# Substitutions in a minibinder against a bacterial DUF5655 domain-containing protein

The binder covers a largely helical surface of its target, a bacterial DUF5655 domain-containing protein. Aromatic and aliphatic side chains run through the middle of this surface, with acidic residues and a loop along its borders. The 71-residue binder meets it mainly through two helices. All structures and effects on binding described here are a prediction model's estimates, not measurements.

Target sequence: MALRDAVKTPAGARLFAEGLFEFLHGSGTLERKFNRWVEIVAELPRKQTRVLTWPLVTVFGFIAQPDTHMFLKPNVTRIAAREYGFEFAYRSRSSWETYASLLEFAVTVERDLRTWERAT

Starting binder: MSYRRLFRLAVRVLKKVKKKKKKSKGKKKKKLKKFIKFLIHFISQFVISPKDKKILEENLSPETLEIIFAN

Modelled complex:
Amino acid sequence: MALRDAVKTPAGARLFAEGLFEFLHGSGTLERKFNRWVEIVAELPRKQTRVLTWPLVTVFGFIAQPDTHMFLKPNVTRIAAREYGFEFAYRSRSSWETYASLLEFAVTVERDLRTWERAT
Amino acid sequence: MSYRRLFRLAVRVLKKVKKKKKKSKGKKKKKLKKFIKFLIHFISQFVISPKDKKILEENLSPETLEIIFAN
């Protein structure tokens, strides 16, 4: 994993730790913190050919703060959204538009599943 | 809302929907099959760790697990 190589050095480890702390606990809107986090992850040392991915961007927030942050696997999420009839604003480039749409999808599904469970 | 707990809710609902599908026919069965397809893909996005896989293995049929783990 490119991230493992990035945190082997003191500079890489510091950038990761400070960036993640600001993402989880920093001031500002979720949008501003998300955008800064994407920038920080993009700045981490990694192999030249590796691409910033949605799983990489979203895994740490979900693990650390599952009340606020969600994990995104693009392929299965897009299929789920299509099957559900939810208009998921997916872009492969990490962006707030897609992340906000993901959070909206999760909230919609949670509400509907609880309603379904109460009705049955 | 805990998104990790949403995973568990989705798994619980999937189990109930599969039971309902077994007892259903016609258009109702088709609707439940579509709902099941949605749930399987929605659940798959939460699977990160061996603990997540173990939760699925304890709650879902081998047939369903094969589909989820293929993604």
């Amino acid at each position: 994993m490119a991230l493992r190589d990035a945190v082997k050095t003191p500079a890489g480890a510091r950038l990761f730790a400070e960036g993640l702390f600001e993402f989880l606990h920093g001031s500002g809107t979720l949008e501003r913190k998300f955008n800064r986090w994407v920038e920080i992850v993009a700045e981490l040392p990694r192999k030249q050919t590796r691409v910033l991915t949605w799983p990489l961007v979203t895994v740490f927030g979900f693990i650390a703060q599952p009340d606020t942050h969600m994990f995104l696997k693009p392929n299965v999420t897009r299929i789920a959204a299509r099957e559900y009839g939810f208009e998921f604003a997916y872009r492969s480039r990490s962006s707030w538009e897609t992340y906000a749409s993901l959070l909206e999808f999760a909230v919609t599904v949670e509400r509907d599943l609880r309603t379904w469970e109460r009705a049955t | 809302m805990s998104y990790r707990r949403l995973f568990r809710l989705a798994v619980r609902v999937l189990k109930k929907v599969k039971k309902k599908k077994k007892k259903s026919k016609g258009k109702k069965k088709k609707k439940l099959k579509k709902f099941i397809k949605f749930l399987i893909h929605f659940i798959s996005q939460f699977v990160i760790s061996p603990k997540d896989k173990k939760i699925l293995e304890e709650n879902l049929s081998p047939e369903t697990l094969e589909i989820i783990f293929a993604n």

Each variant is compared with the reference, the best design up to that point. Substitutions are always in the binder, and three-letter residue names belong to the target unless marked otherwise.

## The two main helices and their flanking loops

Here leucine 9 to arginine, in the first helix, is examined. Predicted binding is essentially unaffected. The arginine keeps the leucine's contacts with Leu113 and Arg114 and adds salt bridges to Glu110 and Glu117, while the pose shifts. Repulsion from Arg114 may offset the new attraction, and the starting binder remains the reference.

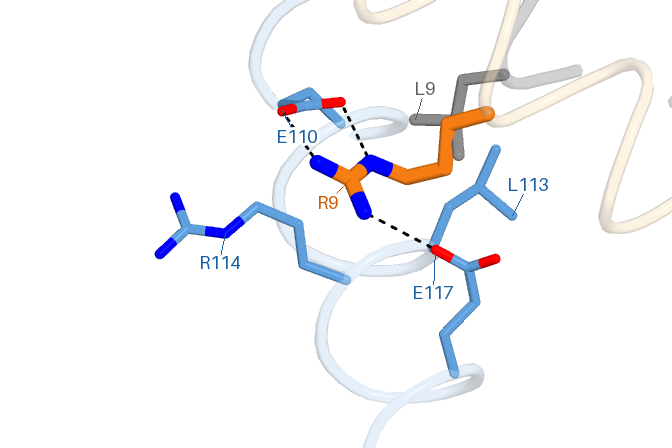
Leucine 9 to arginine beside Glu110, Leu113, Arg114 and Glu117, with the old side chain gray, the new one orange and target residues blue. Each close-up shows one of several predicted models, with close polar atoms joined by dashes; the discussion ignores those that don't recur across predictions.

The combination of alanine 10 to threonine, valine 13 to glutamine, lysine 34 to tyrosine and phenylalanine 38 to methionine severely hurts predicted binding. The model cannot place this variant reliably. In the reference, valine 13 lies against Leu113 and Trp116, and phenylalanine 38 against Ala80, Tyr84, Phe105 and Val109. Disturbing both nonpolar patches is a plausible cause.

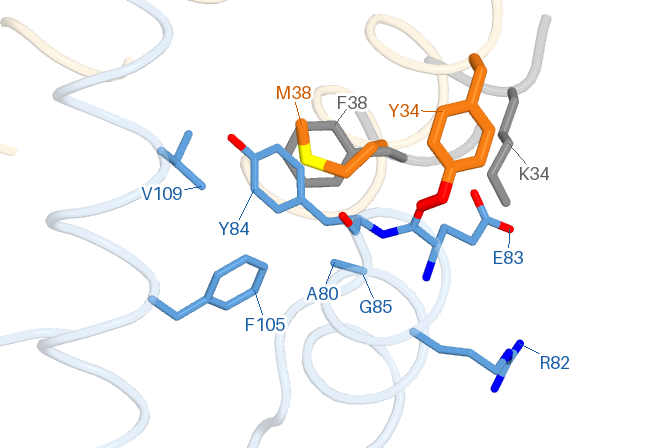
Phenylalanine 38 to methionine and lysine 34 to tyrosine, with Ala80, Glu83, Tyr84, Phe105 and Val109.

In comparison to the reference, the binder carrying valine 13 to isoleucine, phenylalanine 38 to methionine, glutamine 45 to leucine and valine 47 to tyrosine shows a loss of predicted affinity. Of the phenylalanine's partners, the methionine retains only Tyr84. Hydrogen bonds from position 45 to Thr77 and from the position 47 backbone to Lys73 also disappear, so several losses may contribute.

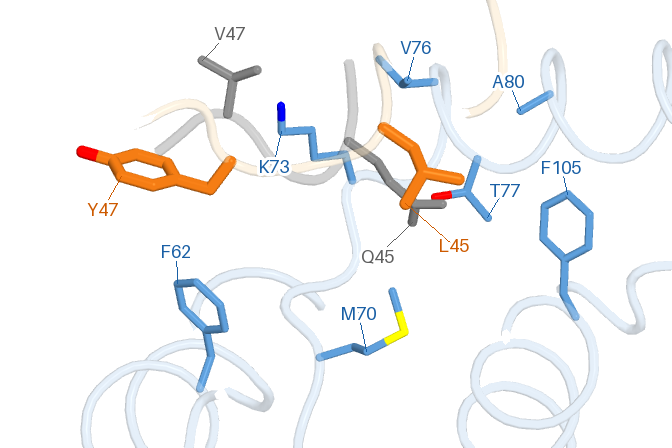
Glutamine 45 to leucine and valine 47 to tyrosine, with Phe62, Lys73, Thr77 and Phe105.

The next variant combines methionine 1 to isoleucine, serine 2 to alanine, histidine 41 to leucine and glutamine 45 to histidine. Predicted binding is greatly diminished. Position 1 loses Glu110, position 45 leaves Met70 while still bonding to Thr77, and binder Tyr3 loses its backbone hydrogen bond to Pro66. Leucine 41 adds contact with Val76, and nothing clearly explains so large a drop.

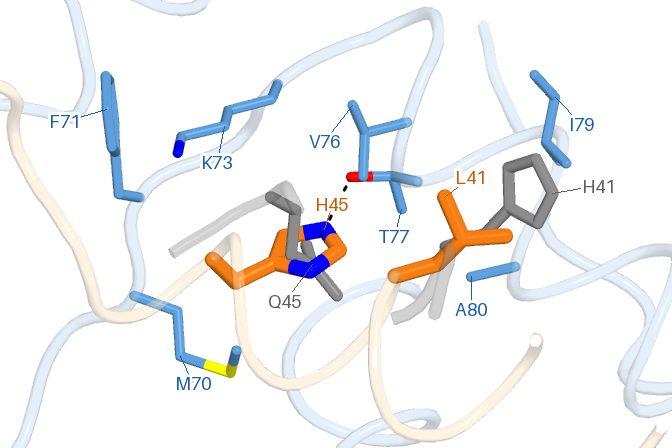
Histidine 41 to leucine and glutamine 45 to histidine, with Met70, Val76, Thr77, Ile79 and Ala80.

Changing lysine 16 to isoleucine, lysine 20 to arginine, lysine 34 to valine and phenylalanine 42 to methionine is predicted to hurt binding badly. Positions 16 and 34 give up salt bridges to Glu117 and Glu83, and binder Lys37 also loses its bridge to Glu83. Methionine 42 trades Met70 for Ala80. Weaker pairing with the acidic borders may contribute.

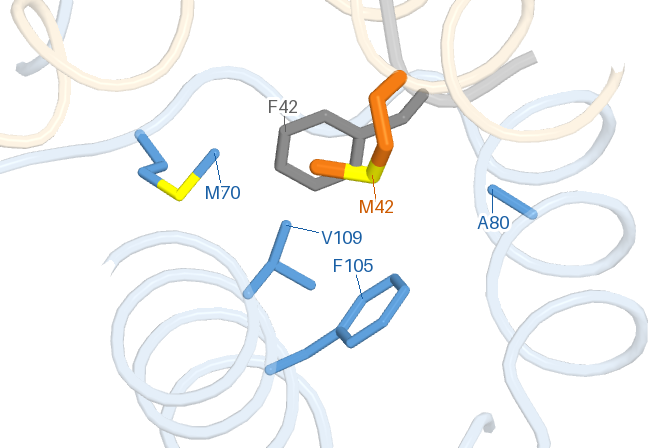
Phenylalanine 42 to methionine, with Met70, Ala80, Phe105 and Val109.

Relative to the reference, the binder carrying arginine 4 to lysine shows no real change in predicted affinity. The lysine, near the start of the first helix, keeps the charge and the contact with Pro66 but no longer reaches Phe62. That contact appears dispensable.

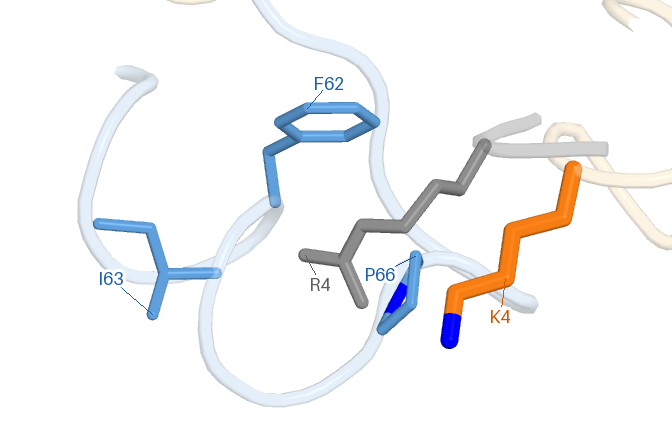
Arginine 4 to lysine, with Phe62, Ile63 and Pro66.

Here leucine 9 to arginine, lysine 20 to methionine, glutamine 45 to isoleucine and leucine 60 to alanine are examined together. Predicted binding is enhanced, and all four are carried forward in a new reference. Arginine 9 again bridges Glu110 and Glu117. Methionine 20 lays a nonpolar chain against Trp116, which the lysine only grazed, and isoleucine 45 rests on Thr77 without the former hydrogen bond. Position 60 makes no stable target contact. Since the arginine was neutral alone, the gain probably needs at least one of its companions.

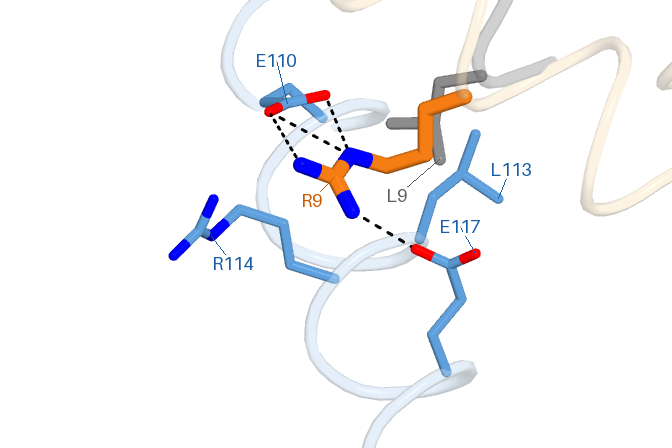
Leucine 9 to arginine, with Glu110, Leu113, Arg114 and Glu117.

## The acidic edge and the Leu113–Trp116 patch

The set of leucine 6 to methionine, arginine 12 to glutamate, methionine 20 to isoleucine and lysine 37 to arginine strongly hurts predicted binding. Glutamate 12 loses the salt bridge to Glu117, and binder Arg9 also leaves that residue. Methionine 6 exchanges Val109 for Val107, while isoleucine 20 still meets Trp116. Charge reversal beside an acidic residue is a likely contributor, though it is not isolated.

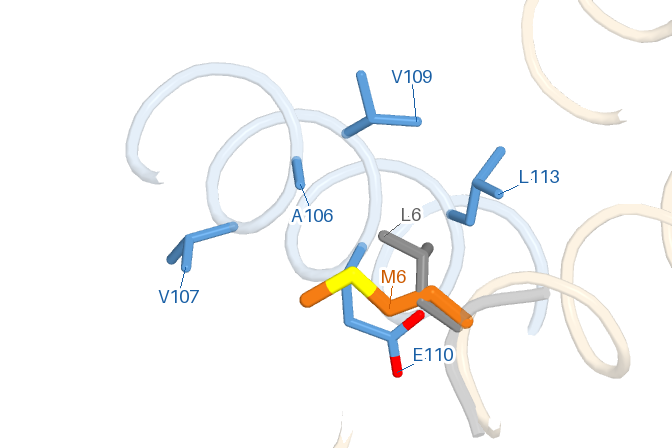
Leucine 6 to methionine, with Ala106, Val107, Val109, Glu110 and Leu113.

Against the reference, the binder carrying leucine 39 to phenylalanine has about the same predicted affinity. The larger side chain, in the second helix, settles on Leu113, but binder Phe35 loses both Leu113 and Trp116. One nonpolar contact seems simply to replace another.

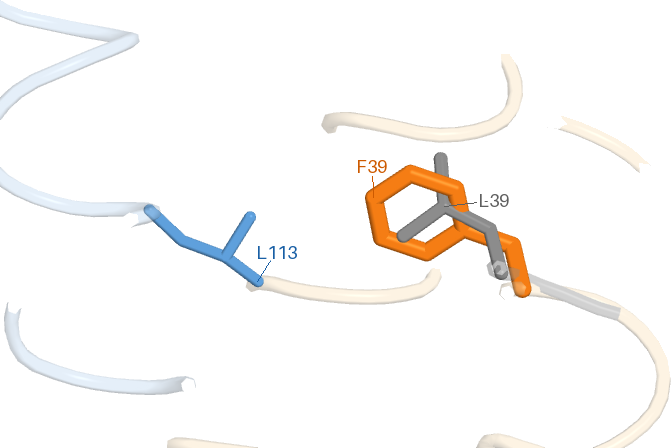
Leucine 39 to phenylalanine, with Leu113.

## The Asp67 loop and the helical face

Here serine 2 to lysine is examined. Binding is predicted to be unaffected. The lysine still touches Asp67 but loses the serine's hydrogen bond and forms no salt bridge. An opposite charge nearby is evidently not enough to help at this end of the chain.

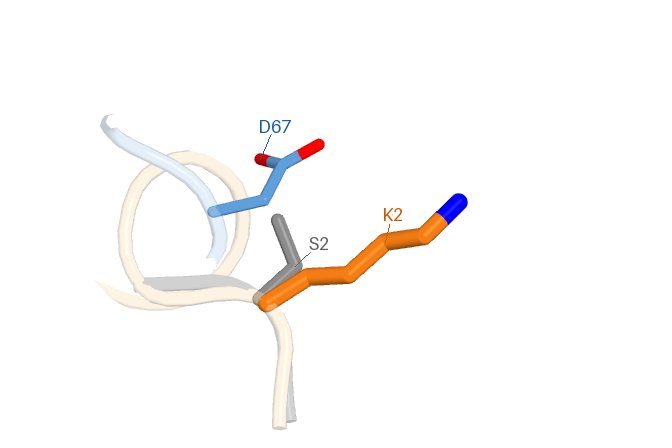
Serine 2 to lysine, with Asp67.

Together, serine 2 to glutamate, arginine 9 to histidine, lysine 16 to serine and phenylalanine 46 to tyrosine greatly weaken predicted binding. Glutamate 2 puts a negative charge beside Asp67. Histidine 9 replaces the salt bridges to Glu110 and Glu117 with hydrogen bonds, and serine 16 loses Glu117 and most contact with Trp116. Tyrosine 46 keeps Phe62 and Met70, which points toward the three changes in charge.

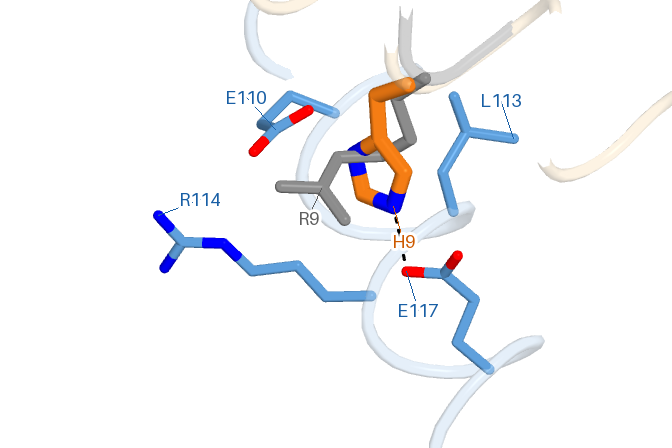
Arginine 9 to histidine, with Glu110, Leu113, Arg114 and Glu117.

Compared with the reference, the binder carrying leucine 6 to isoleucine, valine 13 to tryptophan, valine 17 to tyrosine and isoleucine 45 to tyrosine shows a large loss of predicted affinity. No dependable binding arrangement emerges. Three large rings replace compact side chains that already meet Leu113, Trp116 or Thr77, so crowding is a reasonable inference.

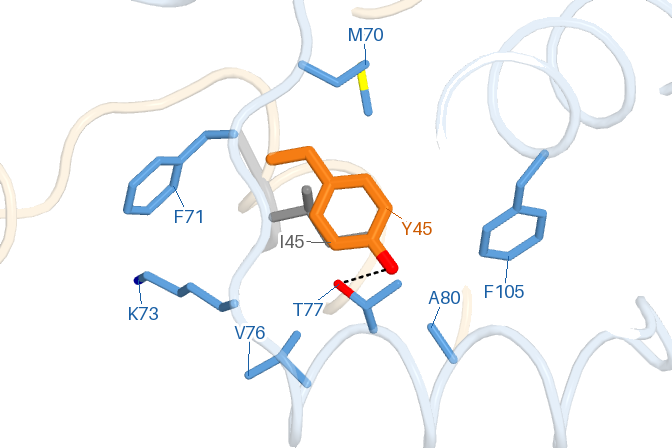
Isoleucine 45 to tyrosine, with Met70, Val76, Thr77 and Ala80.

## The Phe105–Val109 patch and its surroundings

This variant joins arginine 12 to glutamate, lysine 16 to methionine, phenylalanine 38 to leucine and alanine 70 to leucine. Predicted binding is sharply diminished, and the binder's position is too uncertain to assign contacts. The substitutions remove two positive partners of Glu117 and the ring that sits among Tyr84, Phe105 and Val109. Either loss could matter.

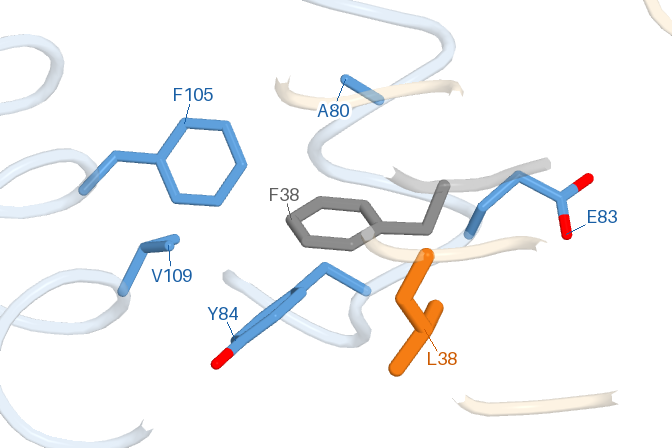
Phenylalanine 38 to leucine, with Ala80, Glu83, Tyr84, Phe105 and Val109.

The combination of methionine 1 to lysine, arginine 4 to threonine, phenylalanine 42 to tryptophan and valine 47 to threonine is neutral for predicted binding. Tryptophan 42 keeps Phe105 and Val109 and adds Ala106, while lysine 1 comes away from the target. Threonine 47 preserves the hydrogen bond to Lys73, which uses the backbone. These positions appear tolerant, although gains and losses could be cancelling.

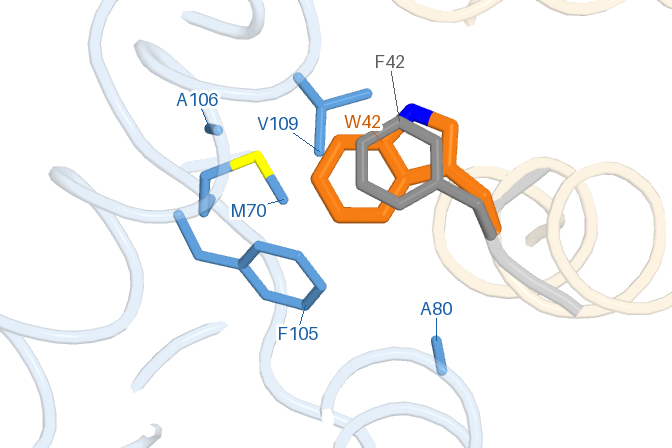
Phenylalanine 42 to tryptophan, with Phe105, Ala106 and Val109.

In comparison to the reference, the binder carrying alanine 10 to glutamate, lysine 16 to arginine, phenylalanine 42 to tyrosine and serine 44 to glutamine shows little change in predicted affinity. The pose shifts, yet tyrosine 42 keeps Phe105 and Val109, and glutamine 44 keeps the backbone bond to Lys73. Glutamate 10 reaches Leu113. Arginine 16 stays on Trp116 without pairing with Glu117, suggesting that this particular salt bridge is not essential.

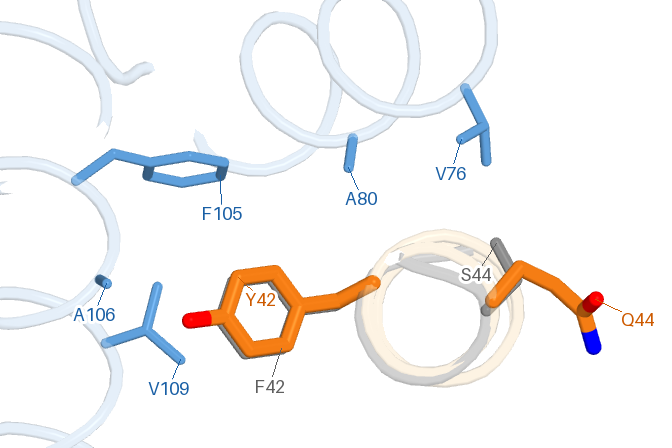
Phenylalanine 42 to tyrosine and serine 44 to glutamine, with Val76, Phe105 and Val109.

Here alanine 10 to phenylalanine, arginine 12 to lysine, histidine 41 to phenylalanine and phenylalanine 42 to methionine are examined. Predicted binding is much diminished. Lysine 12 loses the bridge to Glu117, and phenylalanine 41 loses Ala80 and the hydrogen bond to Glu83. The new ring at position 10 meets Val109 and Leu113, while binder Leu6 and Arg9 lose those respective contacts, so it may displace its neighbours.

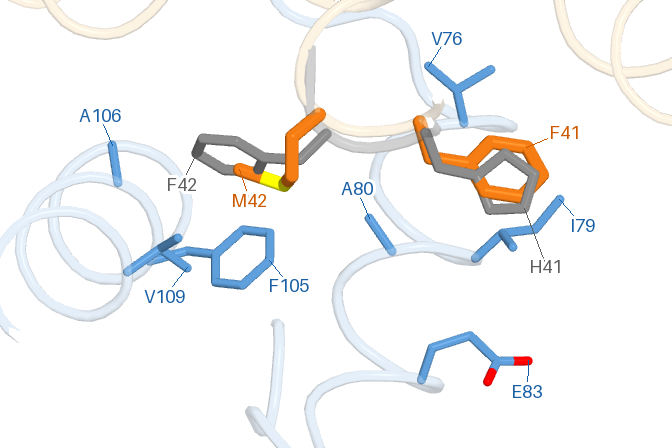
Histidine 41 to phenylalanine and phenylalanine 42 to methionine, with Val76, Ile79, Glu83, Phe105 and Val109.

Changing phenylalanine 35 to leucine, phenylalanine 38 to histidine, phenylalanine 42 to tyrosine and isoleucine 48 to glutamate severely hurts predicted binding. The model finds no trustworthy placement. Tyrosine 42 is tolerated in an earlier variant, so suspicion falls on the others: a smaller side chain facing Trp116, a polar ring facing Phe105 and a charge facing Phe62.

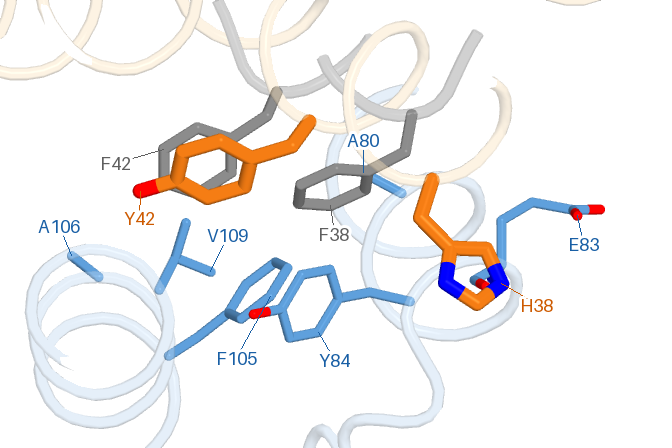
Phenylalanine 38 to histidine and phenylalanine 42 to tyrosine, with Ala80, Tyr84, Phe105 and Val109.

Relative to the reference, the binder carrying only phenylalanine 42 to isoleucine shows about the same predicted affinity. The isoleucine keeps Phe105 and loses Val109. An aromatic ring therefore appears unnecessary at this position.

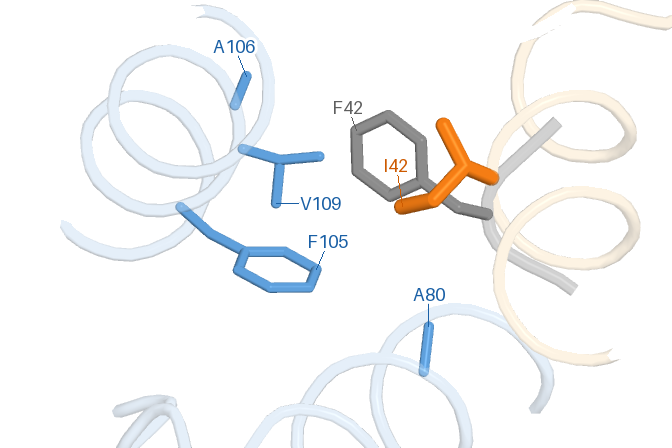
Phenylalanine 42 to isoleucine, with Phe105 and Val109.

Here alanine 10 to serine is examined. Predicted binding is enhanced, and the substitution is kept. Like the alanine, the serine only brushes Leu113, so its own contacts do not explain the gain. Farther away, in the third helix, binder Asp52 gains Phe71, and binder Ile55 gains Pro55 and Leu56.

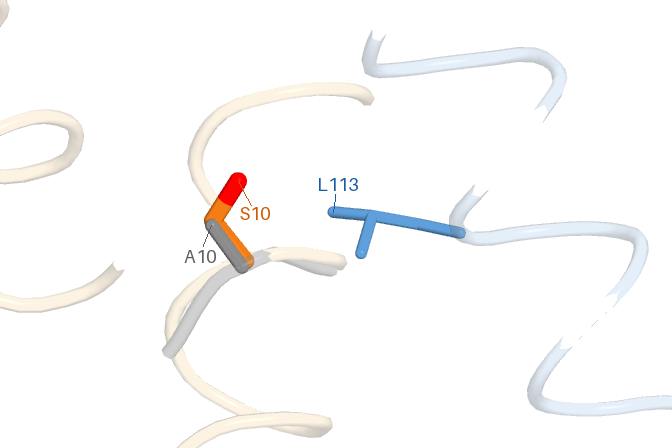
Alanine 10 to serine, with Leu113.

## What the predictions favor on this surface

The serine 10 variant is the best design overall and is predicted to bind better than the starting binder, with a confidently modelled interface. It also carries leucine 9 to arginine, lysine 20 to methionine, glutamine 45 to isoleucine and leucine 60 to alanine.

Final binder: MSYRRLFRRSVRVLKKVKKMKKKSKGKKKKKLKKFIKFLIHFISIFVISPKDKKILEENASPETLEIIFAN

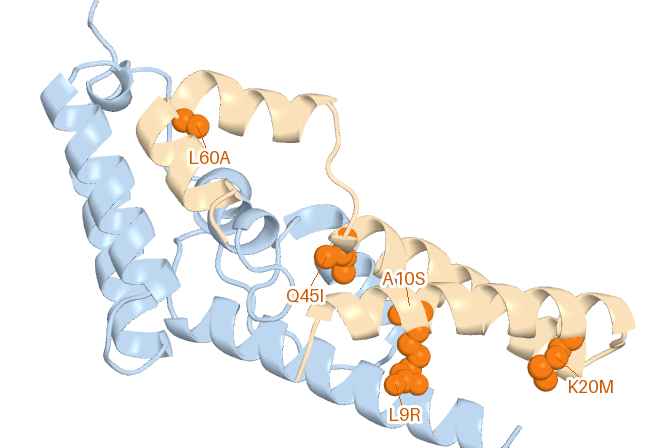
The final complex, with the target pale blue, the binder pale orange and side chains that differ from the start as orange spheres.

The predictions favor a nonpolar centre. Phenylalanine 38 lies among Ala80, Tyr84, Phe105 and Val109, and every variant replacing it fares worse, though always alongside other substitutions. Position 42 accepts tryptophan, tyrosine or isoleucine, whereas methionine appears only in poorer variants. Leu113 and Trp116 are covered by compact valines at 13 and 17, methionine 20 and phenylalanine 35. Isoleucine 45 meets Thr77, and phenylalanine 46 and isoleucine 48 cover Phe62. The binder's third and fourth helices add mostly nonpolar contacts, whose importance is untested.

At the borders, the predictions favor positive side chains at 9, 12 and 16 facing Glu110 and Glu117, and histidine 41 hydrogen bonded to Glu83. An added salt bridge does not by itself ensure a gain. Position 10 does best with a small serine, and positions 44 and 47, which hold Lys73 through the backbone, allow some side-chain variety.

With the caveat that the evidence comes from combined substitutions, the predictions argue against acidic residues at 2 and 12, polar residues at 13, 38 and 48, and bulky rings at 10, 13, 17 and 45.